Designing a minibinder for a xylose isomerase-like TIM barrel protein

The target is a xylose isomerase-like TIM barrel domain-containing protein from Bacillota.

Target sequence: MIFSPSIEAIYCDTGIDFYESVARIARLGFETFEFWSWWDKDIHAIQRLTEEFGLTVGSFCTKMIPLVNPSRRKEYITGLEESIAAATSLGCKHLITQVGDEQLGLSRWEQKQSIVQGLKECVPLLQERGITLLVEPLNTKVDHPGYFLVRSQDGFEIIDEVDSPNVKLVFDIYHQQVSEGNLIPSMTGNVDKIGYLHAADHPGRHQPGTGEINLMNVLRAVDQAGYTGWVGLEYVPIGDPDESLVRIRFDFEEFSHETHW

Starting binder sequence: SEELDELMAELRELLRAGEVASPAFREVKRRLRQYFEDNPDSEEDLEALLEAFAEGIDGMPAKQRFYWRNRFEDVDEIQAFLAQE

Here is the predicted structure of the unmutated complex.
Amino acid sequence: MIFSPSIEAIYCDTGIDFYESVARIARLGFETFEFWSWWDKDIHAIQRLTEEFGLTVGSFCTKMIPLVNPSRRKEYITGLEESIAAATSLGCKHLITQVGDEQLGLSRWEQKQSIVQGLKECVPLLQERGITLLVEPLNTKVDHPGYFLVRSQDGFEIIDEVDSPNVKLVFDIYHQQVSEGNLIPSMTGNVDKIGYLHAADHPGRHQPGTGEINLMNVLRAVDQAGYTGWVGLEYVPIGDPDESLVRIRFDFEEFSHETHW
Amino acid sequence: SEELDELMAELRELLRAGEVASPAFREVKRRLRQYFEDNPDSEEDLEALLEAFAEGIDGMPAKQRFYWRNRFEDVDEIQAFLAQE
Repeated sequence: MIFSPSIEAIYCDTGIDFYESVARIARLGFETFEFWSWWDKDIHAIQRLTEEFGLTVGSFCTKMIPLVNPSRRKEYITGLEESIAAATSLGCKHLITQVGDEQLGLSRWEQKQSIVQGLKECVPLLQERGITLLVEPLNTKVDHPGYFLVRSQDGFEIIDEVDSPNVKLVFDIYHQQVSEGNLIPSMTGNVDKIGYLHAADHPGRHQPGTGEINLMNVLRAVDQAGYTGWVGLEYVPIGDPDESLVRIRFDFEEFSHETHW
Repeated sequence: SEELDELMAELRELLRAGEVASPAFREVKRRLRQYFEDNPDSEEDLEALLEAFAEGIDGMPAKQRFYWRNRFEDVDEIQAFLAQE
């Protein structure tokens, strides 16, 4: 597995600037990092940092245009083309996309079909650049009330209907613990549909080991089921952020394919 | 209106705290929905509410603000949000 610190999750509330935060995770021995928005960043500065430190960008997000709304599909696709161009420029192979909030006046079936048809239209663009688009379920109990795609099974059904290696699920262990639990069976039964993991603990969305999620046992189970991909560390630290990352390196070394662990 | 001003003040505080799924937030949302059902032609009040959302969202924790930013571009989107639950 490849562990990818989320710069904006871990450092944004610390007062440490984004670019210094990238340098920090490199000095801690991480080879991959990720972030949320590309459109408010200096892409050339990120490129220079990745070259200086030998880093890769694991993922970042598409622009927030709701695929649940079929009238917004053209706008979504235009925004995706821009995000693909940014990803190509950074050598990033993964984009995370949120489907939007539930739309009044559309049935859940109509909204699901809007997502599926919109994603199918994106497949040629993704194939051309070798990009995987990662659809993200989010929790409505704590963080995202009104969001359309909550349950992992609904996400896996969307991935099945789109039926492309370029469209997978990002499984956020924190969000799915809040929404439904049953983490290990849900993940191990659907490893072929999962392109990326996100991890934080619950309650509080803090670093692994601070809450109720046995991340060690979860990662062991999905590793045995054949998952070899990324684990995005998307948490708000309790205490010093650098110490939290060092602890994760130490505790999860057995899963890492990174050379400095 | 004094009632709306109190609701908007509470809304801003809940947004800044990231408490958007709490019983308190659901109650403020319910009371805002009721206020606009009782005052259906109050465009100035809807614009004030849109501004209160924008101010509260700007103060949100970064993890929530990223998704919530630009969620409400106009008063129609506020009305649709209030109509949920």

All structures and outcomes described here are computed predictions, and none has been measured in an experiment.

1. Is the V20->M variant a weaker or stronger partner for the target than the starting design? Weaker, the prediction suggests. Binder V20 sits in a loop and rests against target P145, as does the methionine that replaces it. The longer, more flexible side chain finds no new partner, so it may cost more to hold in place. Valine stays.

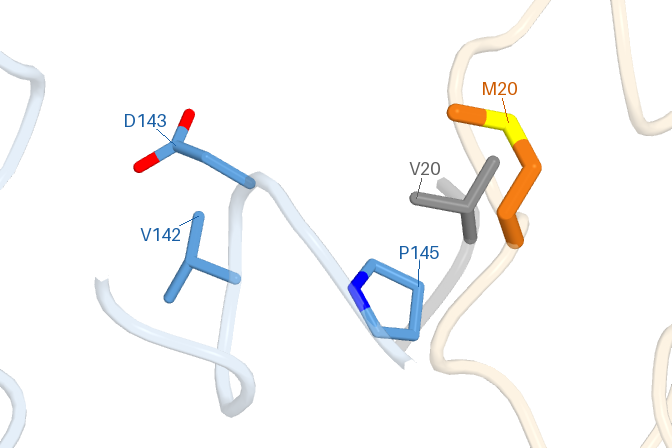
Binder edit V20->M, with the old side chain in gray, the new one in orange, and target V142, D143 and P145 in blue. Each close-up shows one of several predicted models, with close polar atoms joined by dashes; the discussion ignores those that don't recur across predictions.

2. Can Y67->H be regarded as beneficial for engaging the target? No, it is predicted to be detrimental. In binder helix 4, Y67 lies against target M64, Q98, D101, H144 and Y147, and hydrogen-bonds to both the backbone and side chain of D101. Histidine keeps only Q98 and H144, probably because it lacks the reach of tyrosine's ring and hydroxyl.

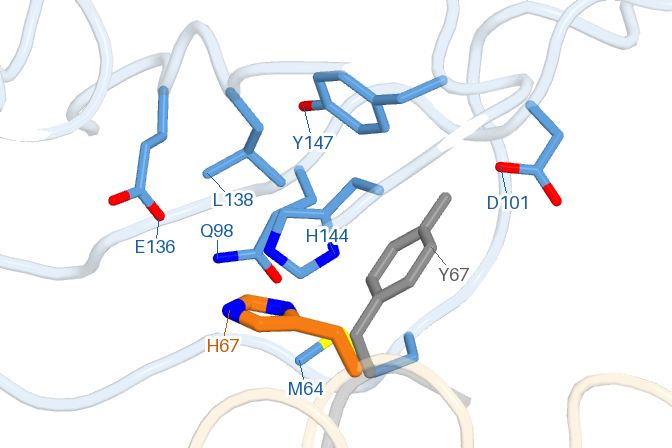
Binder edit Y67->H among target residues including M64, Q98, D101, H144 and Y147.

3. How should the Y67->S variant rank against the best design so far? Below it in predicted binding. Serine cannot be placed reliably against the target, so its contacts are unknown. A hydroxyl on so short a side chain is presumably no substitute for a tyrosine that fills the site and reaches target D101.

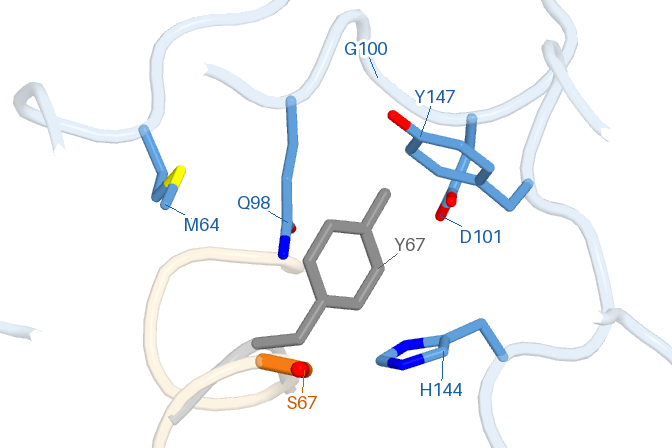
Binder edit Y67->S with target M64, Q98, G100, D101, H144 and Y147.

4. If N70->E and D74->S are made together, is the result a stronger or weaker binder? Stronger, as modelled. Neither original residue has a lasting contact with the target. E70, in binder helix 4, now reaches target W39 and M64, while S74 in the following loop stays unengaged. Elsewhere, binder W68 gains a hydrogen bond to the backbone of target D143, and binder Y67 loses its packing against target D101. Glutamate's extra length may help, but neither edit is tested alone. Both are carried forward.

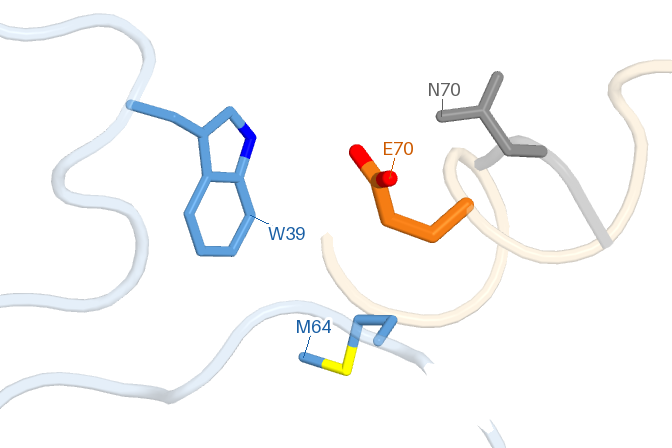
Binder edit N70->E beside target W39 and M64.

5. Which better describes the R69->A variant: a stronger binder than the best design so far, or a weaker one? A weaker one, by prediction. R69, in binder helix 4, only grazes target S37 and D40. Alanine gives up even that, and the hydrogen bond from binder W68 to target D143 also disappears. A positive charge near the acidic D40 may matter more than the light contact suggests, and arginine is retained.

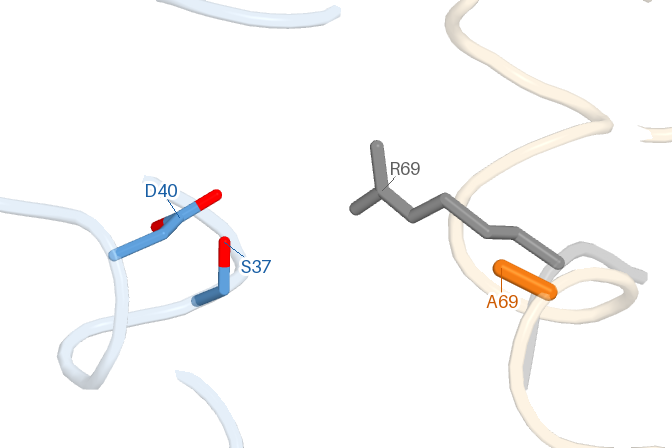
Binder edit R69->A with target S37 and D40.

6. Is the variant with A21->S and P61->E a weaker or stronger partner? Much weaker, it appears from the model. Both positions lie in binder loops. Serine trades alanine's packing against target V142 for a hydrogen bond to its backbone. Binder P61 merely brushes target D13, whereas glutamate puts a negative charge beside that aspartate. Binder Y67 also loses target M64, and binder W68 its bond to target D143. Repulsion is a plausible cause, though the effects cannot be separated. Neither edit is kept.

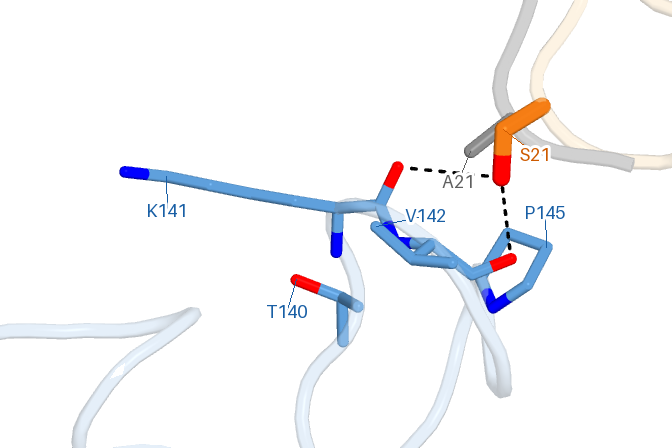
Binder edit A21->S with target T140, K141, V142 and P145.

7. Can A62->Y be considered helpful for binding? No, it is computed to be harmful. A62, in binder helix 4, nestles against target C12 and W36 while its backbone hydrogen-bonds to target D13. Tyrosine keeps the packing and adds contact and a hydrogen bond with target E8, but the bond to D13 is lost. A small residue may let the helix sit closer, so alanine remains.

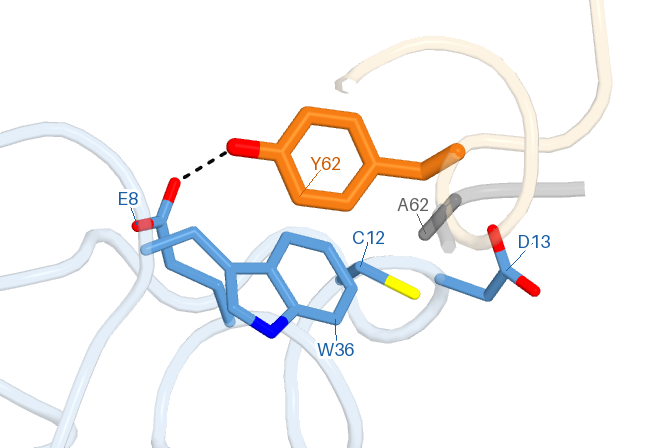
Binder edit A62->Y with target E8, C12, D13 and W36.

8. Where does the variant with V20->G and R69->L rank against the best design so far? Far below it in predicted binding. Glycine removes the side chain that meets target P145, and leucine removes the positive charge near target D40. The model gives neither new residue a dependable position, so contacts cannot explain the size of the drop. Its direction agrees with the earlier single edits at both sites.

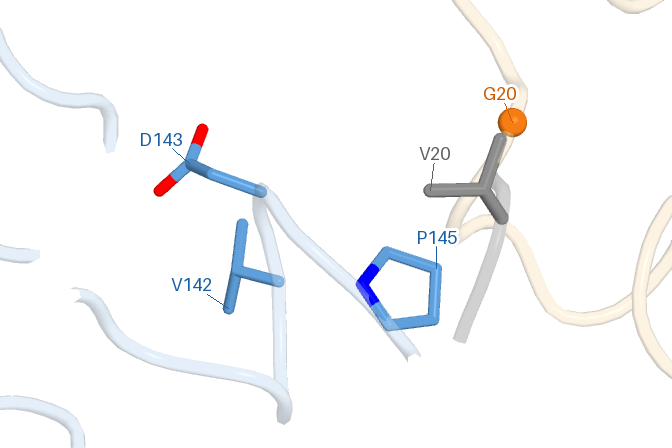
Binder edit V20->G with target V142, D143 and P145.

9. If A62->Y is combined with R71->I, would you call the result a stronger or weaker binder? Weaker, according to the prediction. Binder Y62 again gains target E8 and loses the backbone bond to target D13. In binder helix 4, R71 forms a salt bridge with target D101, which uncharged isoleucine hardly reaches. That loss probably hurts, but A62->Y is already unfavorable alone, so the share of R71->I is uncertain. Both are dropped.

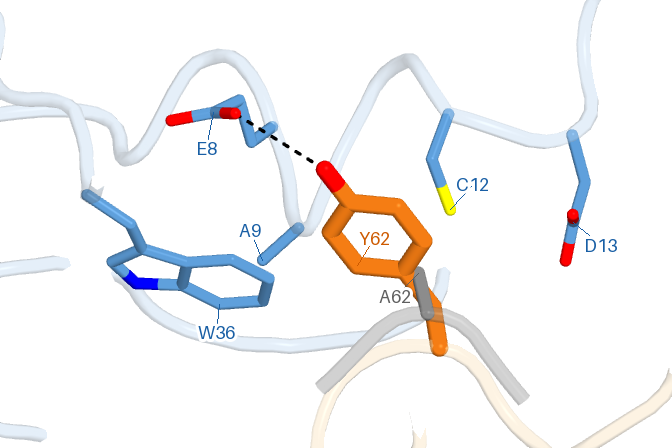
Binder edit A62->Y with target E8, A9, C12, D13 and W36.

10. Which better describes the variant with L15->M and Q84->R: a stronger binder or a weaker one? A stronger binder, as computed. Position 15, in binder helix 1, has no persistent target contact before or after. In a binder loop, R84 preserves glutamine's hydrogen bond to the backbone of target E102 and adds packing against that residue. Binder A21 also gains contact with target P145. Arginine may suit this acidic patch, though an indirect effect of methionine cannot be excluded. Both edits join the best design so far.

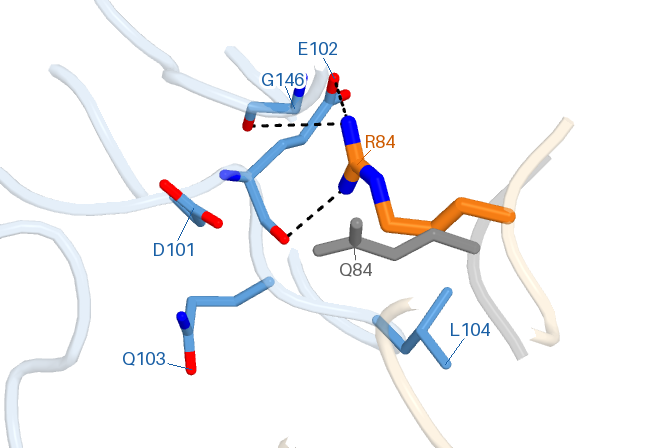
Binder edit Q84->R with target D101, E102, Q103, L104 and G146.

11. Is the W68->N variant a weaker or stronger partner for the target? Weaker, in the model. W68, in binder helix 4, leans on target P145 and hydrogen-bonds to the backbone of target D143, while asparagine does neither. Binder K63, Q64 and E70 also lose packing against target E234, D143 and M64, respectively, which suggests that the large ring helps seat the whole helix. A new salt bridge from binder R84 to target D101 does not compensate, and tryptophan stays.

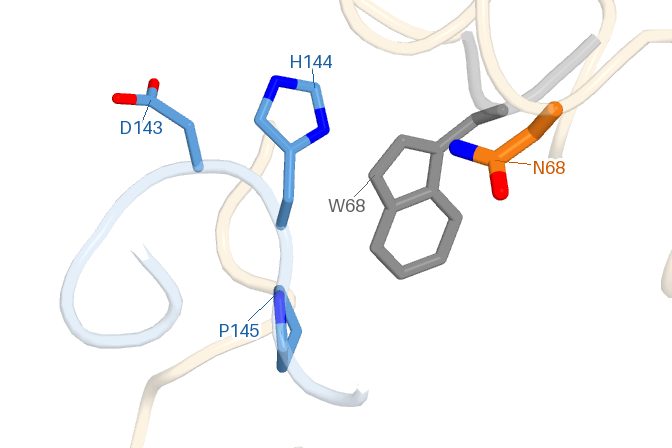
Binder edit W68->N with target D143, H144 and P145.

12. Can K63->I be regarded as beneficial for engaging the target? Yes, and the predicted gain is large. K63, in binder helix 4, lies against target W36, R205, E234 and V236, forming a salt bridge with E234 but sitting close to the positive R205. Isoleucine keeps these packing partners and adds target A9 and Y235. Better nonpolar packing and relief from repulsion apparently outweigh the lost salt bridge. Binder W68 also gains a hydrogen bond to target H144, and binder R69 a salt bridge with target D40, while target P145 gains binder F81 and loses binder V20. The edit is carried forward.

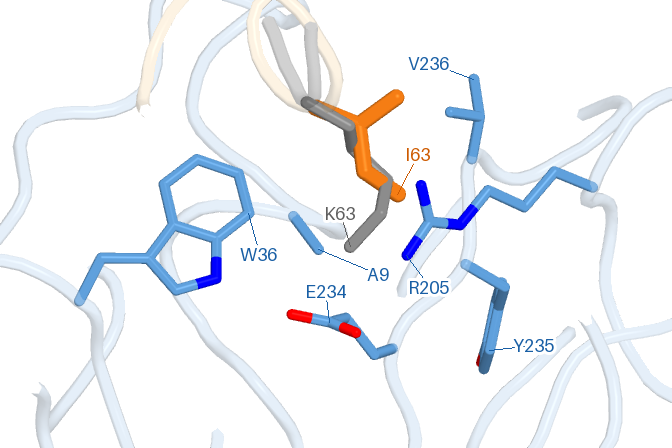
Binder edit K63->I among target A9, W36, R205, E234, Y235 and V236.

13. How should the variant with A62->T and R84->L rank against the best design so far? Below it in expected binding. Threonine still meets target C12 but lacks the backbone bond to target D13. Binder R84 by now only skims target G146, whereas leucine rests on target E102 and L104. Binder R69 gains a hydrogen bond to target S37, but binder I63 loses target E234 and binder W68 its bond to target H144. The branched threonine may shift the helix, though either edit could be responsible. Neither is kept.

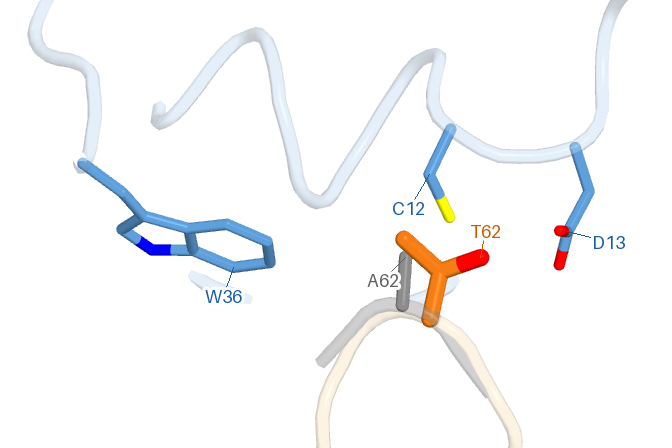
Binder edit A62->T with target C12, D13 and W36.

14. If A62->G and R84->G are made, is the result a stronger or weaker binder? Neither, as predicted binding is comparable to before. Binder G62 loses target C12 but retains the backbone bond to target D13, and binder G84 gives up only a faint contact with target G146. The salt bridge from binder R69 to target D40 also goes. The backbone bond may matter more than alanine's methyl group, although the edits could offset each other. The best design so far is unchanged.

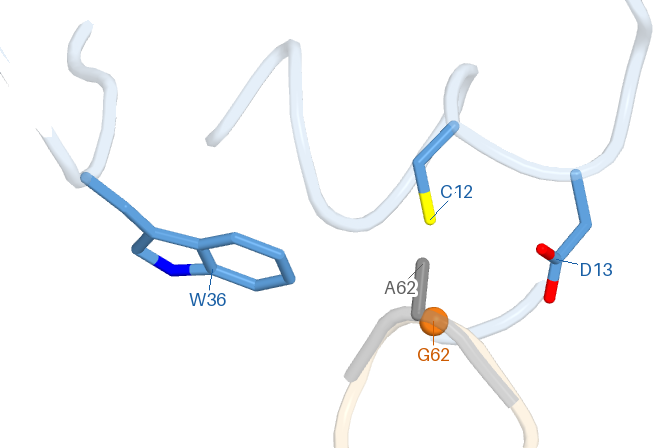
Binder edit A62->G with target C12, D13 and W36.

15. Which better describes the variant with A62->D and R71->N: stronger than the best design so far, or weaker? Weaker, by prediction. Aspartate contacts target C12 and D13 and hydrogen-bonds to the D13 backbone, but brings like charges together. Asparagine only brushes target M64, giving up arginine's salt bridge with target D101 and its bond to the backbone of target P145. Despite some new packing elsewhere, binder I63 loses target E234 and Y235, and binder Y67 its bond to the target D101 backbone. Repulsion and the lost salt bridge may both contribute, and neither edit is kept.

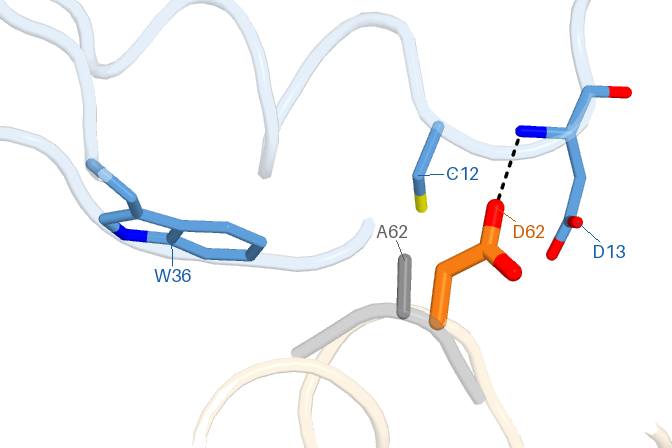
Binder edit A62->D with target C12, D13 and W36.

The best design overall is variant 12, which carries L15->M, K63->I, N70->E, D74->S and Q84->R. It is predicted to bind far better than the starting design, and its interface is modelled with confidence.

Final binder sequence: SEELDELMAELRELMRAGEVASPAFREVKRRLRQYFEDNPDSEEDLEALLEAFAEGIDGMPAIQRFYWRERFESVDEIQAFLARE

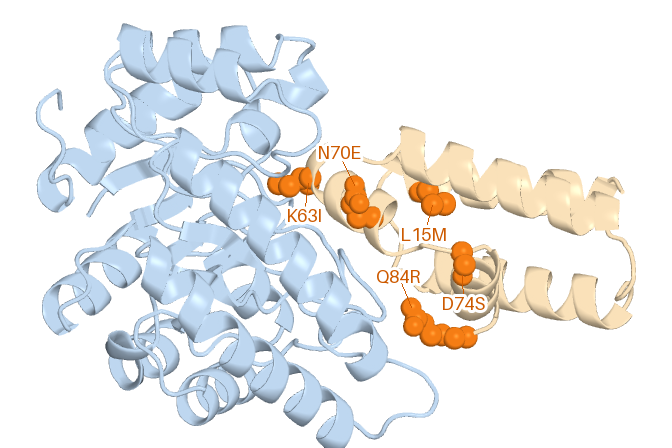
The final complex, with the target in pale blue, the binder in pale orange and the side chains that differ from the start as orange spheres.

The predictions favor an interface carried by binder helix 4. Position 63 does much better with nonpolar isoleucine than with lysine beside target W36, R205 and V236. Large aromatic residues suit the next stretch: binder Y67 reaches target D101, and binder W68 engages target D143, H144 and P145. Binder F66 lies against target W36, W39 and M64, though no variant tests it. Arginines at binder positions 69 and 71 complement target D40 and D101, and position 62 favors a small residue whose backbone can bond to target D13.

Around this core, the predictions support keeping binder V20 and A21 as compact nonpolar residues against the target loop from K141 to P145. Binder E70 and R84 are supported only as parts of paired edits. The changes to avoid are added bulk at binder position 62, small polar replacements for Y67 or W68, and removal of R69. Less certainly, the predictions also disfavor losing binder R71 or placing an acidic residue at position 61 or 62, next to target D13.